# Mutations of a minibinder against an archaeal HEPN domain-containing protein

The target was a HEPN domain-containing protein from Archaea.

Target sequence: MAEIMDFEKCKREHFKKVEPDFDKIKSIIKVAEIRLKAIMQIQKDDETTSIIVEGYYEIIKELLVALLLKNSLKSDNHECLISYFKHNHKNYEYECMIIHQLKNIRNRINYEGILVKMPYLTANEPEFNHIINVLKDLIKVY

Starting binder sequence: NEAVEEFLEKYGSASPQFKKRTESALKRFEEVKEEGEEVEEARANLLRTLSEFMDYLISQGKMTEEKKEELMEKFKEALQ

The predicted pose of the binder on its target:
């Protein structure tokens, strides 16, 4: 399994400093919640599983974007979004490993055209929702 | 930590995901305990993870609320 990219490499090559934009953060969270509602309405079977899995990845990726933005950072590199989360929130190493696996599976769907089977979604959907809740709590703006 | 490892031995097969999440939280707590600065956060995360695992077990009919309360007291003592 490929390792999550080294944080110092990400810091050198893939992070940009930006001003925090709390209205944008709130918008990202709202869109993520809308996306979650949408994928929860999709009937789950072997034909729809890949679409649902891609949806979970998009939600989690956008929440990672918001997490960096709250901390005045931007990155277009998906590996570096995960690396940032791992480095700055060391209690969540397991969750970062799940996100990284999800990213790899999404890439295989897009590049190799594979269909993800129901057992993967059934086993991991609770973890995806757990991760979504963790990220929302970390991003929370009062 | 013997209490958490005994719990995982008895209940871990009920959810491979919760087992792995708890093991990761325990490993982090044991690592941070030696460093001191982040121990409170790591302990809280481990206790939260154990509580959530036990809520899952209760939902599956594999644990009672009474047993959860007993084990949480045991974990709070063991993880000081």
């Amino acid at each position: 399994m490929a390792e999550i990219m080294d944080f110092e490499k990400c810091k050198r090559e893939h992070f940009k400093k930006v001003e925090p934009d709390f209205d944008k953060i709130k918008s990202i969270i709202k869109v993520a919640e809308i996306r979650l509602k949408a994928i929860m309405q999709i009937q789950k079977d072997d034909e729809t599983t890949s679409i649902i899995v891609e949806g979970y990845y998009e939600i989690i990726k956008e929440l990672l974007v918001a997490l960096l933005l709250k901390n005045s950072l931007k990155s277009d590199n998906h590996e570096c979004l995960i690396s940032y989360f791992k480095h700055n929130h060391k209690n969540y190493e397991y969750e970062c490993m799940i996100i990284h696996q999800l990213k790899n599976i999404r890439n295989r769907i897009n590049y190799e055209g594979i269909l993800v089977k129901m057992p993967y979604l059934t086993a991991n959907e609770p973890e995806f929702n757990h991760i979504i809740n963790v990220l929302k709590d970390l991003i929370k703006v009062y | 930590n013997e209490a958490v490892e005994e719990f995982l031995e008895k209940y871990g097969s009920a959810s491979p995901q919760f087992k792995k999440r708890t093991e990761s939280a325990l490993k982090r707590f044991e690592e941070v305990k030696e460093e001191g600065e982040e121990v409170e956060e790591a302990r809280a995360n481990l206790l939260r993870t154990l509580s959530e695992f036990m809520d899952y077990l209760i939902s599956q009919g594999k644990m009672t609320e009474e047993k959860k309360e007993e084990l949480m007291e045991k974990f709070k003592e063991a993880l000081q």

Nothing was measured in the laboratory; all structures and outcomes were computed.

## 1. R28Q

Binder R28, in helix 2, packed against target loop residues K90 and N91. Relative to the running best, here the starting design, R28Q was predicted to bind far worse. No reliable complex emerged, suggesting that the shorter, neutral glutamine lacked the necessary reach or charge.

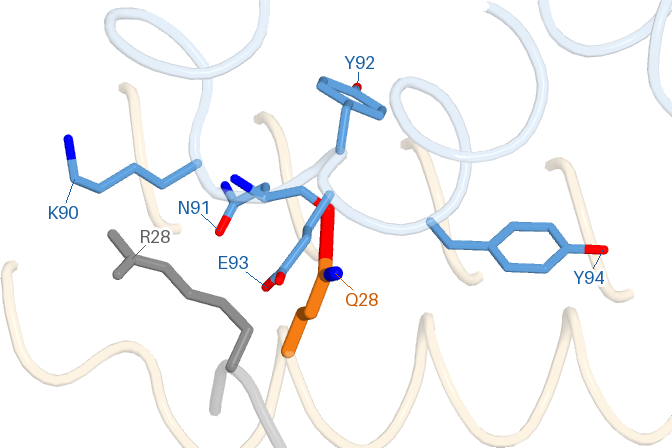
R28Q near target K90, N91 and Y92, with the old side chain gray, the new one orange and target residues blue. Here and below, any dashes link polar atoms that lie close in one sampled model; the text counts only contacts that most of the models share.

## 2. R28K

This mutation kept a positive charge against target K90 and N91. Judged against the running best, R28K greatly diminished predicted binding. Its placement was uncertain. Charge alone seemed insufficient, pointing to arginine's longer reach and flat, hydrogen-bonding guanidinium group.

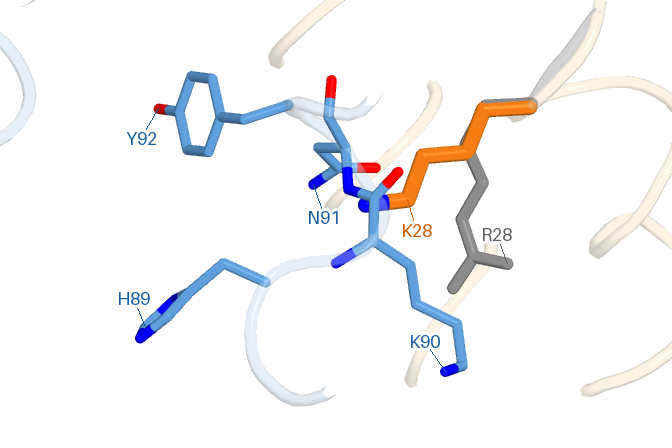
R28K, overlaid on the earlier pose, near target K90 and N91.

## 3. K20M + A42L

Binder K20, in helix 2, lay against target Y94, while A42, in helix 3, grazed target N91. Per the model, the pair left predicted affinity about the same. M20 reached target M97 as well as Y94, L42 remained marginal, and binder R28 lost contact with target K90. The gain and loss may have canceled, and neither mutation was kept.

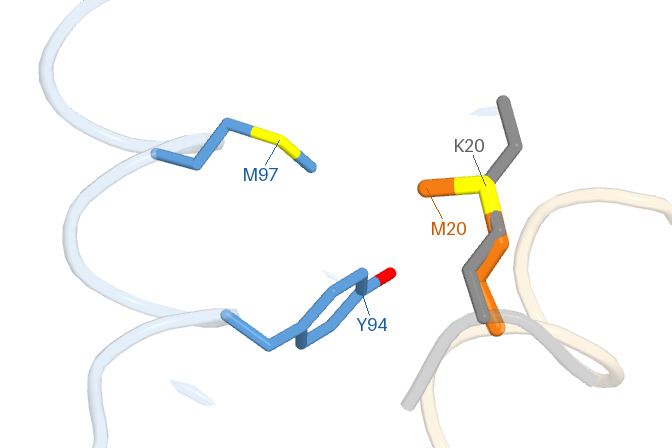
K20M beside target Y94 and M97.

## 4. R21T + E52Y

Binder R21, in helix 2, packed against target Y94 and H130 and hydrogen-bonded to H130. E52, in helix 3, only brushed H130. This mutant was predicted to bind far worse and had no dependable pose. Threonine was probably too short to replace arginine, although the added tyrosine could also have interfered.

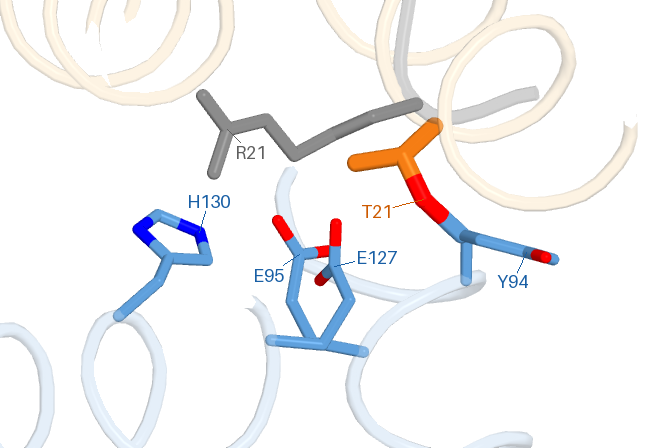
R21T near target Y94, E127 and H130.

## 5. A42K

Binder A42 sat at the edge of target N91. In comparison to the running best, A42K showed a large loss of predicted affinity. The complex could not be placed reliably, and alanine's slight contact did not explain why. Leucine had been tolerated in mutant 3, so charge seemed a likelier cause than bulk.

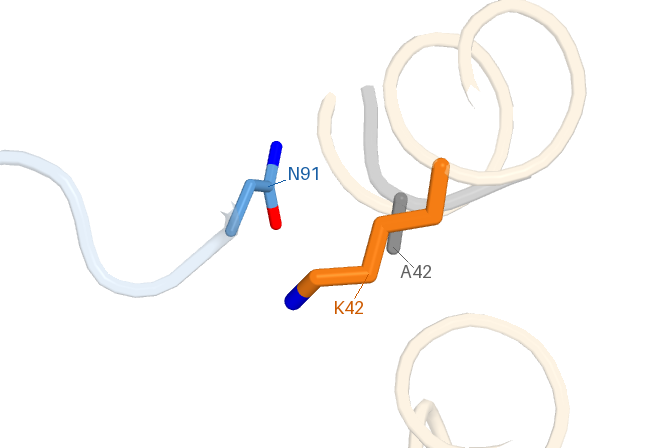
A42K near target N91.

## 6. R21W + R28E

Binder R21 contacted target Y94 and H130, and R28 contacted target K90 and N91. Relative to the running best, the double mutant was expected to bind far worse. No convincing pose was found. Losing R28 had already been costly on its own, so tryptophan's effect could not be separated.

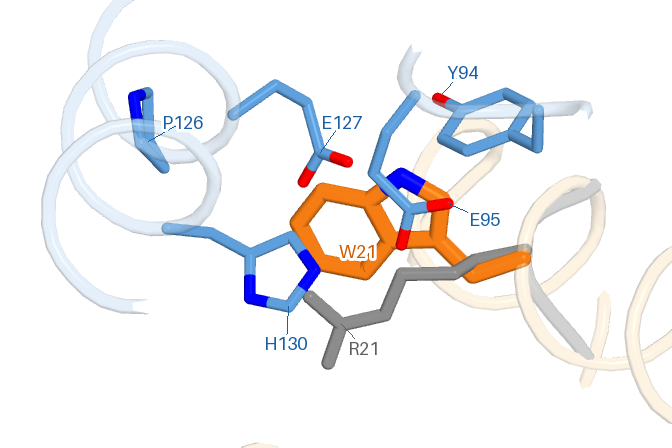
R21W, overlaid on the earlier pose, near target Y94, E127 and H130.

## 7. R21K + N45L

Binder R21 bridged target Y94 and H130, while N45, in helix 3, rested on target N91. Judged against the running best, the pair sharply reduced predicted binding and left the pose unresolved. Lysine may have been a poor substitute for the guanidinium, or leucine a poor neighbor for the polar N91.

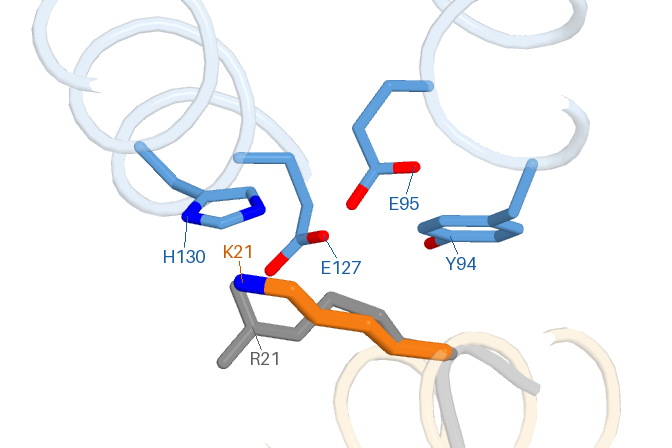
R21K, overlaid on the earlier pose, near target Y94 and H130.

## 8. K20M + G36P

Binder K20 packed on target Y94, and loop residue G36 made no consistent target contact. Per the model, the pair boosted predicted affinity, and both mutations entered the running best. M20 still lay on Y94, and P36 stayed off the interface. Methionine may have suited the aromatic ring, and proline may have stiffened the loop, but neither was tested alone.

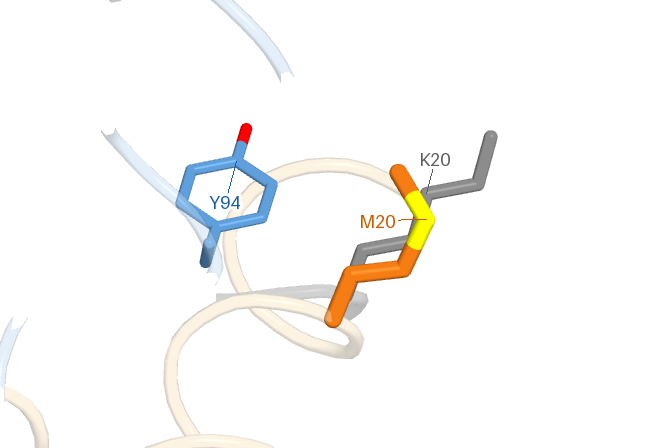
K20M beside target Y94.

## 9. R21M + R48Y

Binder R21 lay against target Y94 and H130, and R48, in helix 3, skimmed target Y92. The mutant was expected to bind far worse, and no trustworthy complex formed. Methionine offered a long chain without arginine's polar tip, a plausible cause, though R48Y may have contributed.

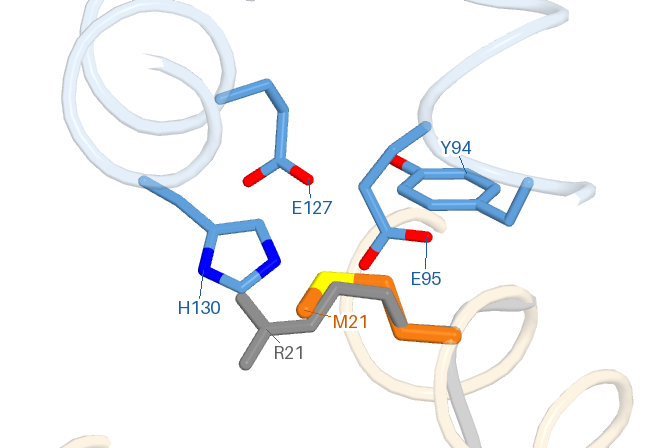
R21M, overlaid on the earlier pose, near target Y94, E127 and H130.

## 10. R21Y + A42S

These mutations replaced binder R21, on target Y94 and H130, and A42, at the fringe of target N91. In comparison to the running best, the mutant showed a large drop in computed affinity. Its position was indeterminate. Repeated losses with different partner mutations implicated the removal of R21, although it was never changed alone.

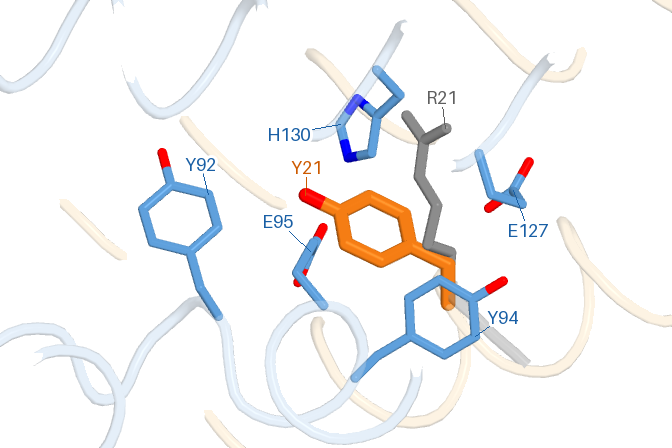
R21Y, overlaid on the earlier pose, near target Y94, E127 and H130.

## 11. T49A

Binder T49, in helix 3, had no persistent target contact. Relative to the running best, T49A was predicted to bind better, and it was carried forward. A49 also stayed clear of the target, but binder Q17 gained packing on target A123, binder F18 on target P126, and binder E41 hydrogen-bonded to target Y92. Alanine, smaller and more helix-favoring, may have let the binder's helices settle differently.

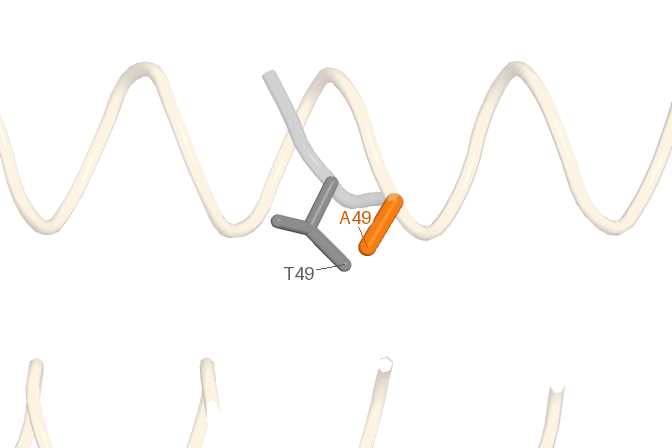
T49A, with no target residue close enough to draw.

## 12. R28L + E41L

Binder R28 now hydrogen-bonded to target N91 besides packing on K90 and N91. E41, in helix 3, packed on N91 and hydrogen-bonded to it and target Y92. Judged against the running best, the two leucines greatly weakened modeled binding. No credible pose remained. Neither side chain could hydrogen-bond to this polar loop, and losing R28 may have sufficed.

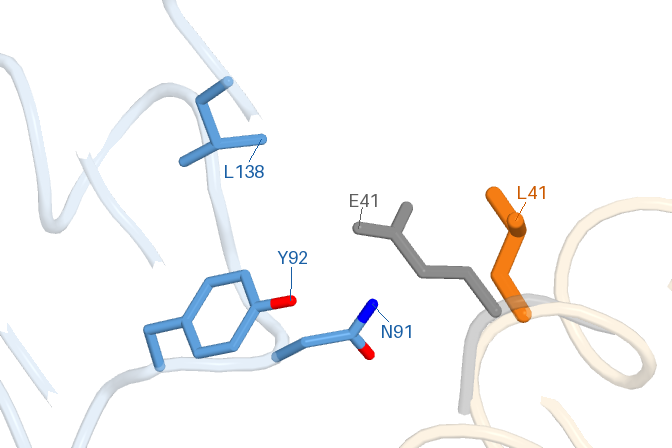
E41L, overlaid on the earlier pose, near target N91 and Y92.

## 13. E41I + N45D

Binder E41 hydrogen-bonded to target N91 and Y92, both of which N45 touched only lightly. Per the model, the pair lowered predicted affinity severely. The binder could not be confidently placed. A branched hydrophobic residue beside the loop, or the new negative charge at position 45, could have been responsible.

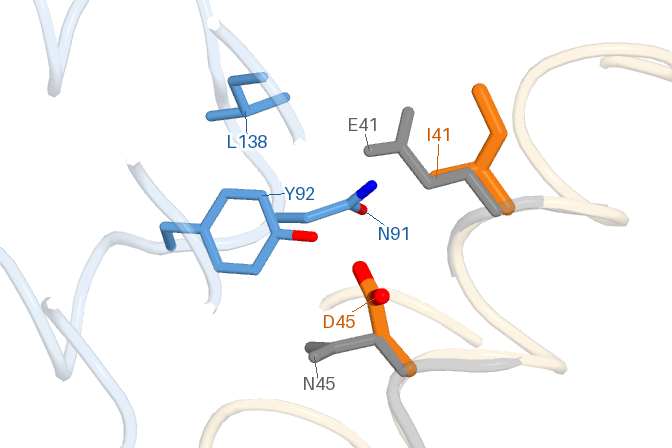
E41I + N45D, overlaid on the earlier pose, near target N91 and Y92.

## 14. N1S + E41G

Binder N1, at the chain's start, had no regular target contact, whereas E41 hydrogen-bonded to target N91 and Y92. This mutant was predicted to bind better and became the running best. S1 remained away from the target, and G41 only grazed N91. The glutamate's hydrogen bonds were evidently dispensable. Removing its bulk may have eased the approach to the loop, although N1S was not ruled out.

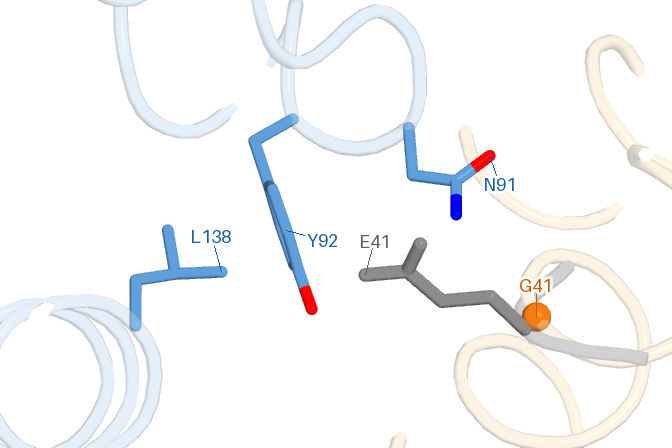
E41G near target N91 and Y92.

## 15. E66A

Binder E66, in helix 4, made no lasting target contact. In comparison to the running best, E66A showed essentially no change in predicted affinity and was not retained. A66 likewise lay outside the interface, which probably explained the tolerance.

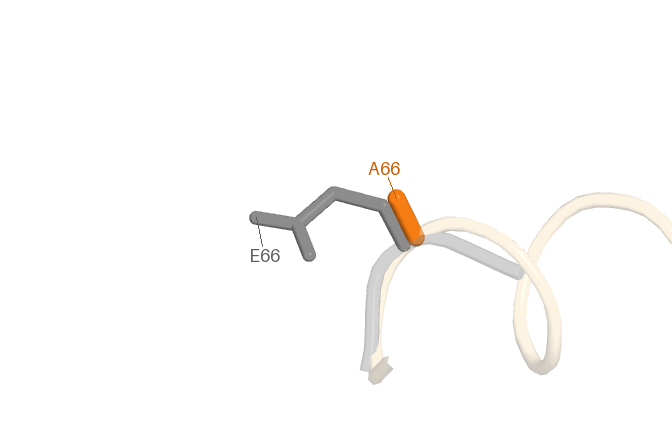
E66A, with no target residue close enough to draw.

## 16. Q17N + M72E

Binder Q17, in helix 2, packed on target A123 and E127 and hydrogen-bonded through its backbone to target Y94. M72, in helix 4, lay off the interface. Relative to the running best, the mutant was predicted to bind worse. N17 kept the Y94 and E127 contacts and hydrogen-bonded to target N124 and the A123 backbone, but its A123 packing disappeared, as did that of binder S24 on Y94. The new bonds may not have repaid the lost packing, or E72, still remote, may have disturbed the binder's fold.

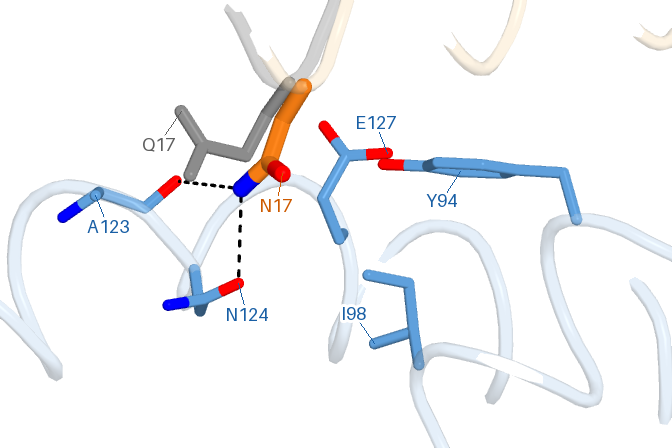
Q17N near target Y94, A123, N124 and E127.

## 17. E2R + Y56L

Neither binder E2, in helix 1, nor Y56, in helix 3, engaged the target steadily. Judged against the running best, the pair conferred no clear change in predicted binding and was not adopted. Both replacements stayed off the interface. Binder S24 lost its packing on target Y94, suggesting that this contact mattered little alone.

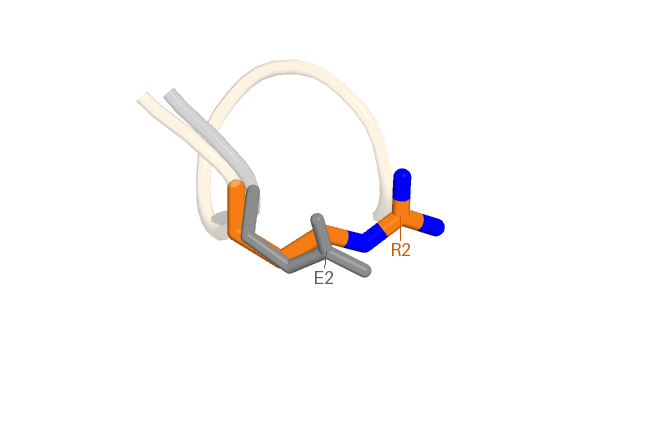
E2R, with no target residue close enough to draw.

## 18. F18Q + E35D

Binder F18, in helix 2, packed on target P126, while loop residue E35 had no stable target contact. Per the model, the pair greatly reduced predicted affinity. Q18 hydrogen-bonded to target E127 instead, and binder R21 switched its salt bridge from E127 to target E95. Binder S24 gained a hydrogen bond to the target Y94 backbone, and binder N45 packed on target N91. These additions apparently could not replace the nonpolar ring-on-ring contact, though D35, still off the interface, may have played a part.

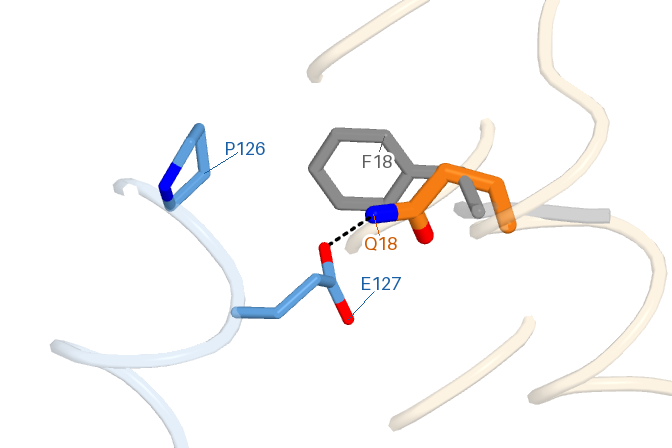
F18Q near target P126 and E127.

## 19. F18I + R28Q

Binder F18 rested on target P126, and R28 packed on target K90 and N91 and hydrogen-bonded to N91. The mutant was predicted to bind far worse, with no well-defined pose. R28Q alone had behaved similarly, so the result revealed little about isoleucine at position 18.

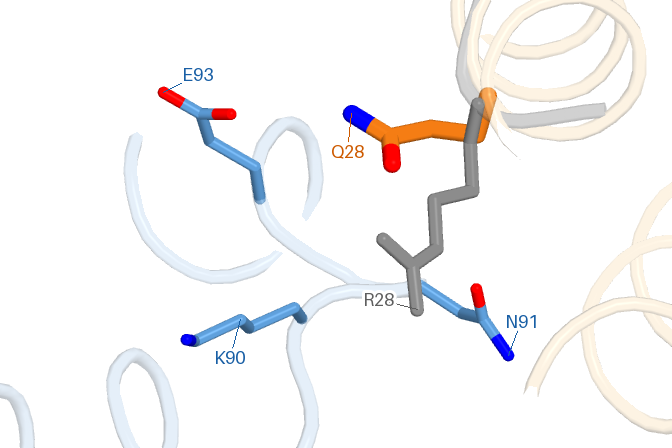
R28Q near target K90, N91 and E93.

## The final design and what the target favors

The best design overall was mutant 14, carrying N1S + K20M + G36P + E41G + T49A. It had a confidently modeled interface and was predicted to bind far better than the starting design.

Final binder sequence: SEAVEEFLEKYGSASPQFKMRTESALKRFEEVKEEPEEVEGARANLLRALSEFMDYLISQGKMTEEKKEELMEKFKEALQ

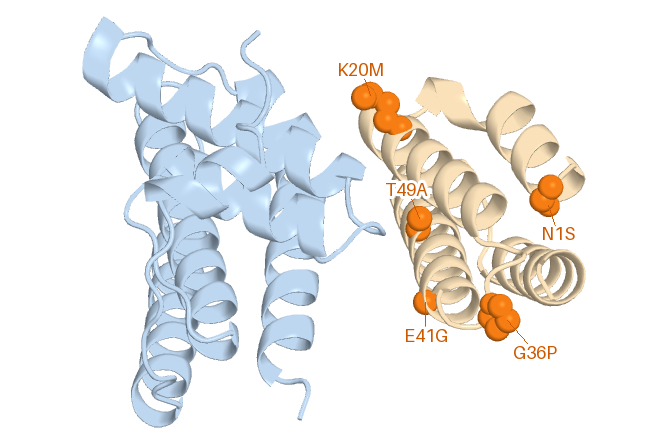
The final complex, with the target pale blue, the binder pale orange and side chains differing from the start as orange spheres.

The predictions favored an interface carried by binder helix 2 and anchored by two arginines. R21 packed on target Y94 and H130, hydrogen-bonded to H130 and formed a salt bridge with target E127. R28 packed on target K90 and N91 and hydrogen-bonded to N91. Every mutant lacking either arginine fared far worse, even with lysine in its place, although only R28 was tested alone.

Around these anchors, paired mutations pointed to an aromatic residue at binder position 18 against target P126, methionine at 20 against target Y94 and M97, and glutamine at 17 against target A123 and E127. Binder S24 added minor packing on Y94. On helix 3, the predictions favored small residues at 41 and 49 and the neutral amide of N45, which hydrogen-bonded to the target N91 backbone. They argued against lysine at 42 and, less certainly, against large hydrophobic residues at 41, leucine or aspartate at 45, and trading nonpolar packing for extra hydrogen bonds.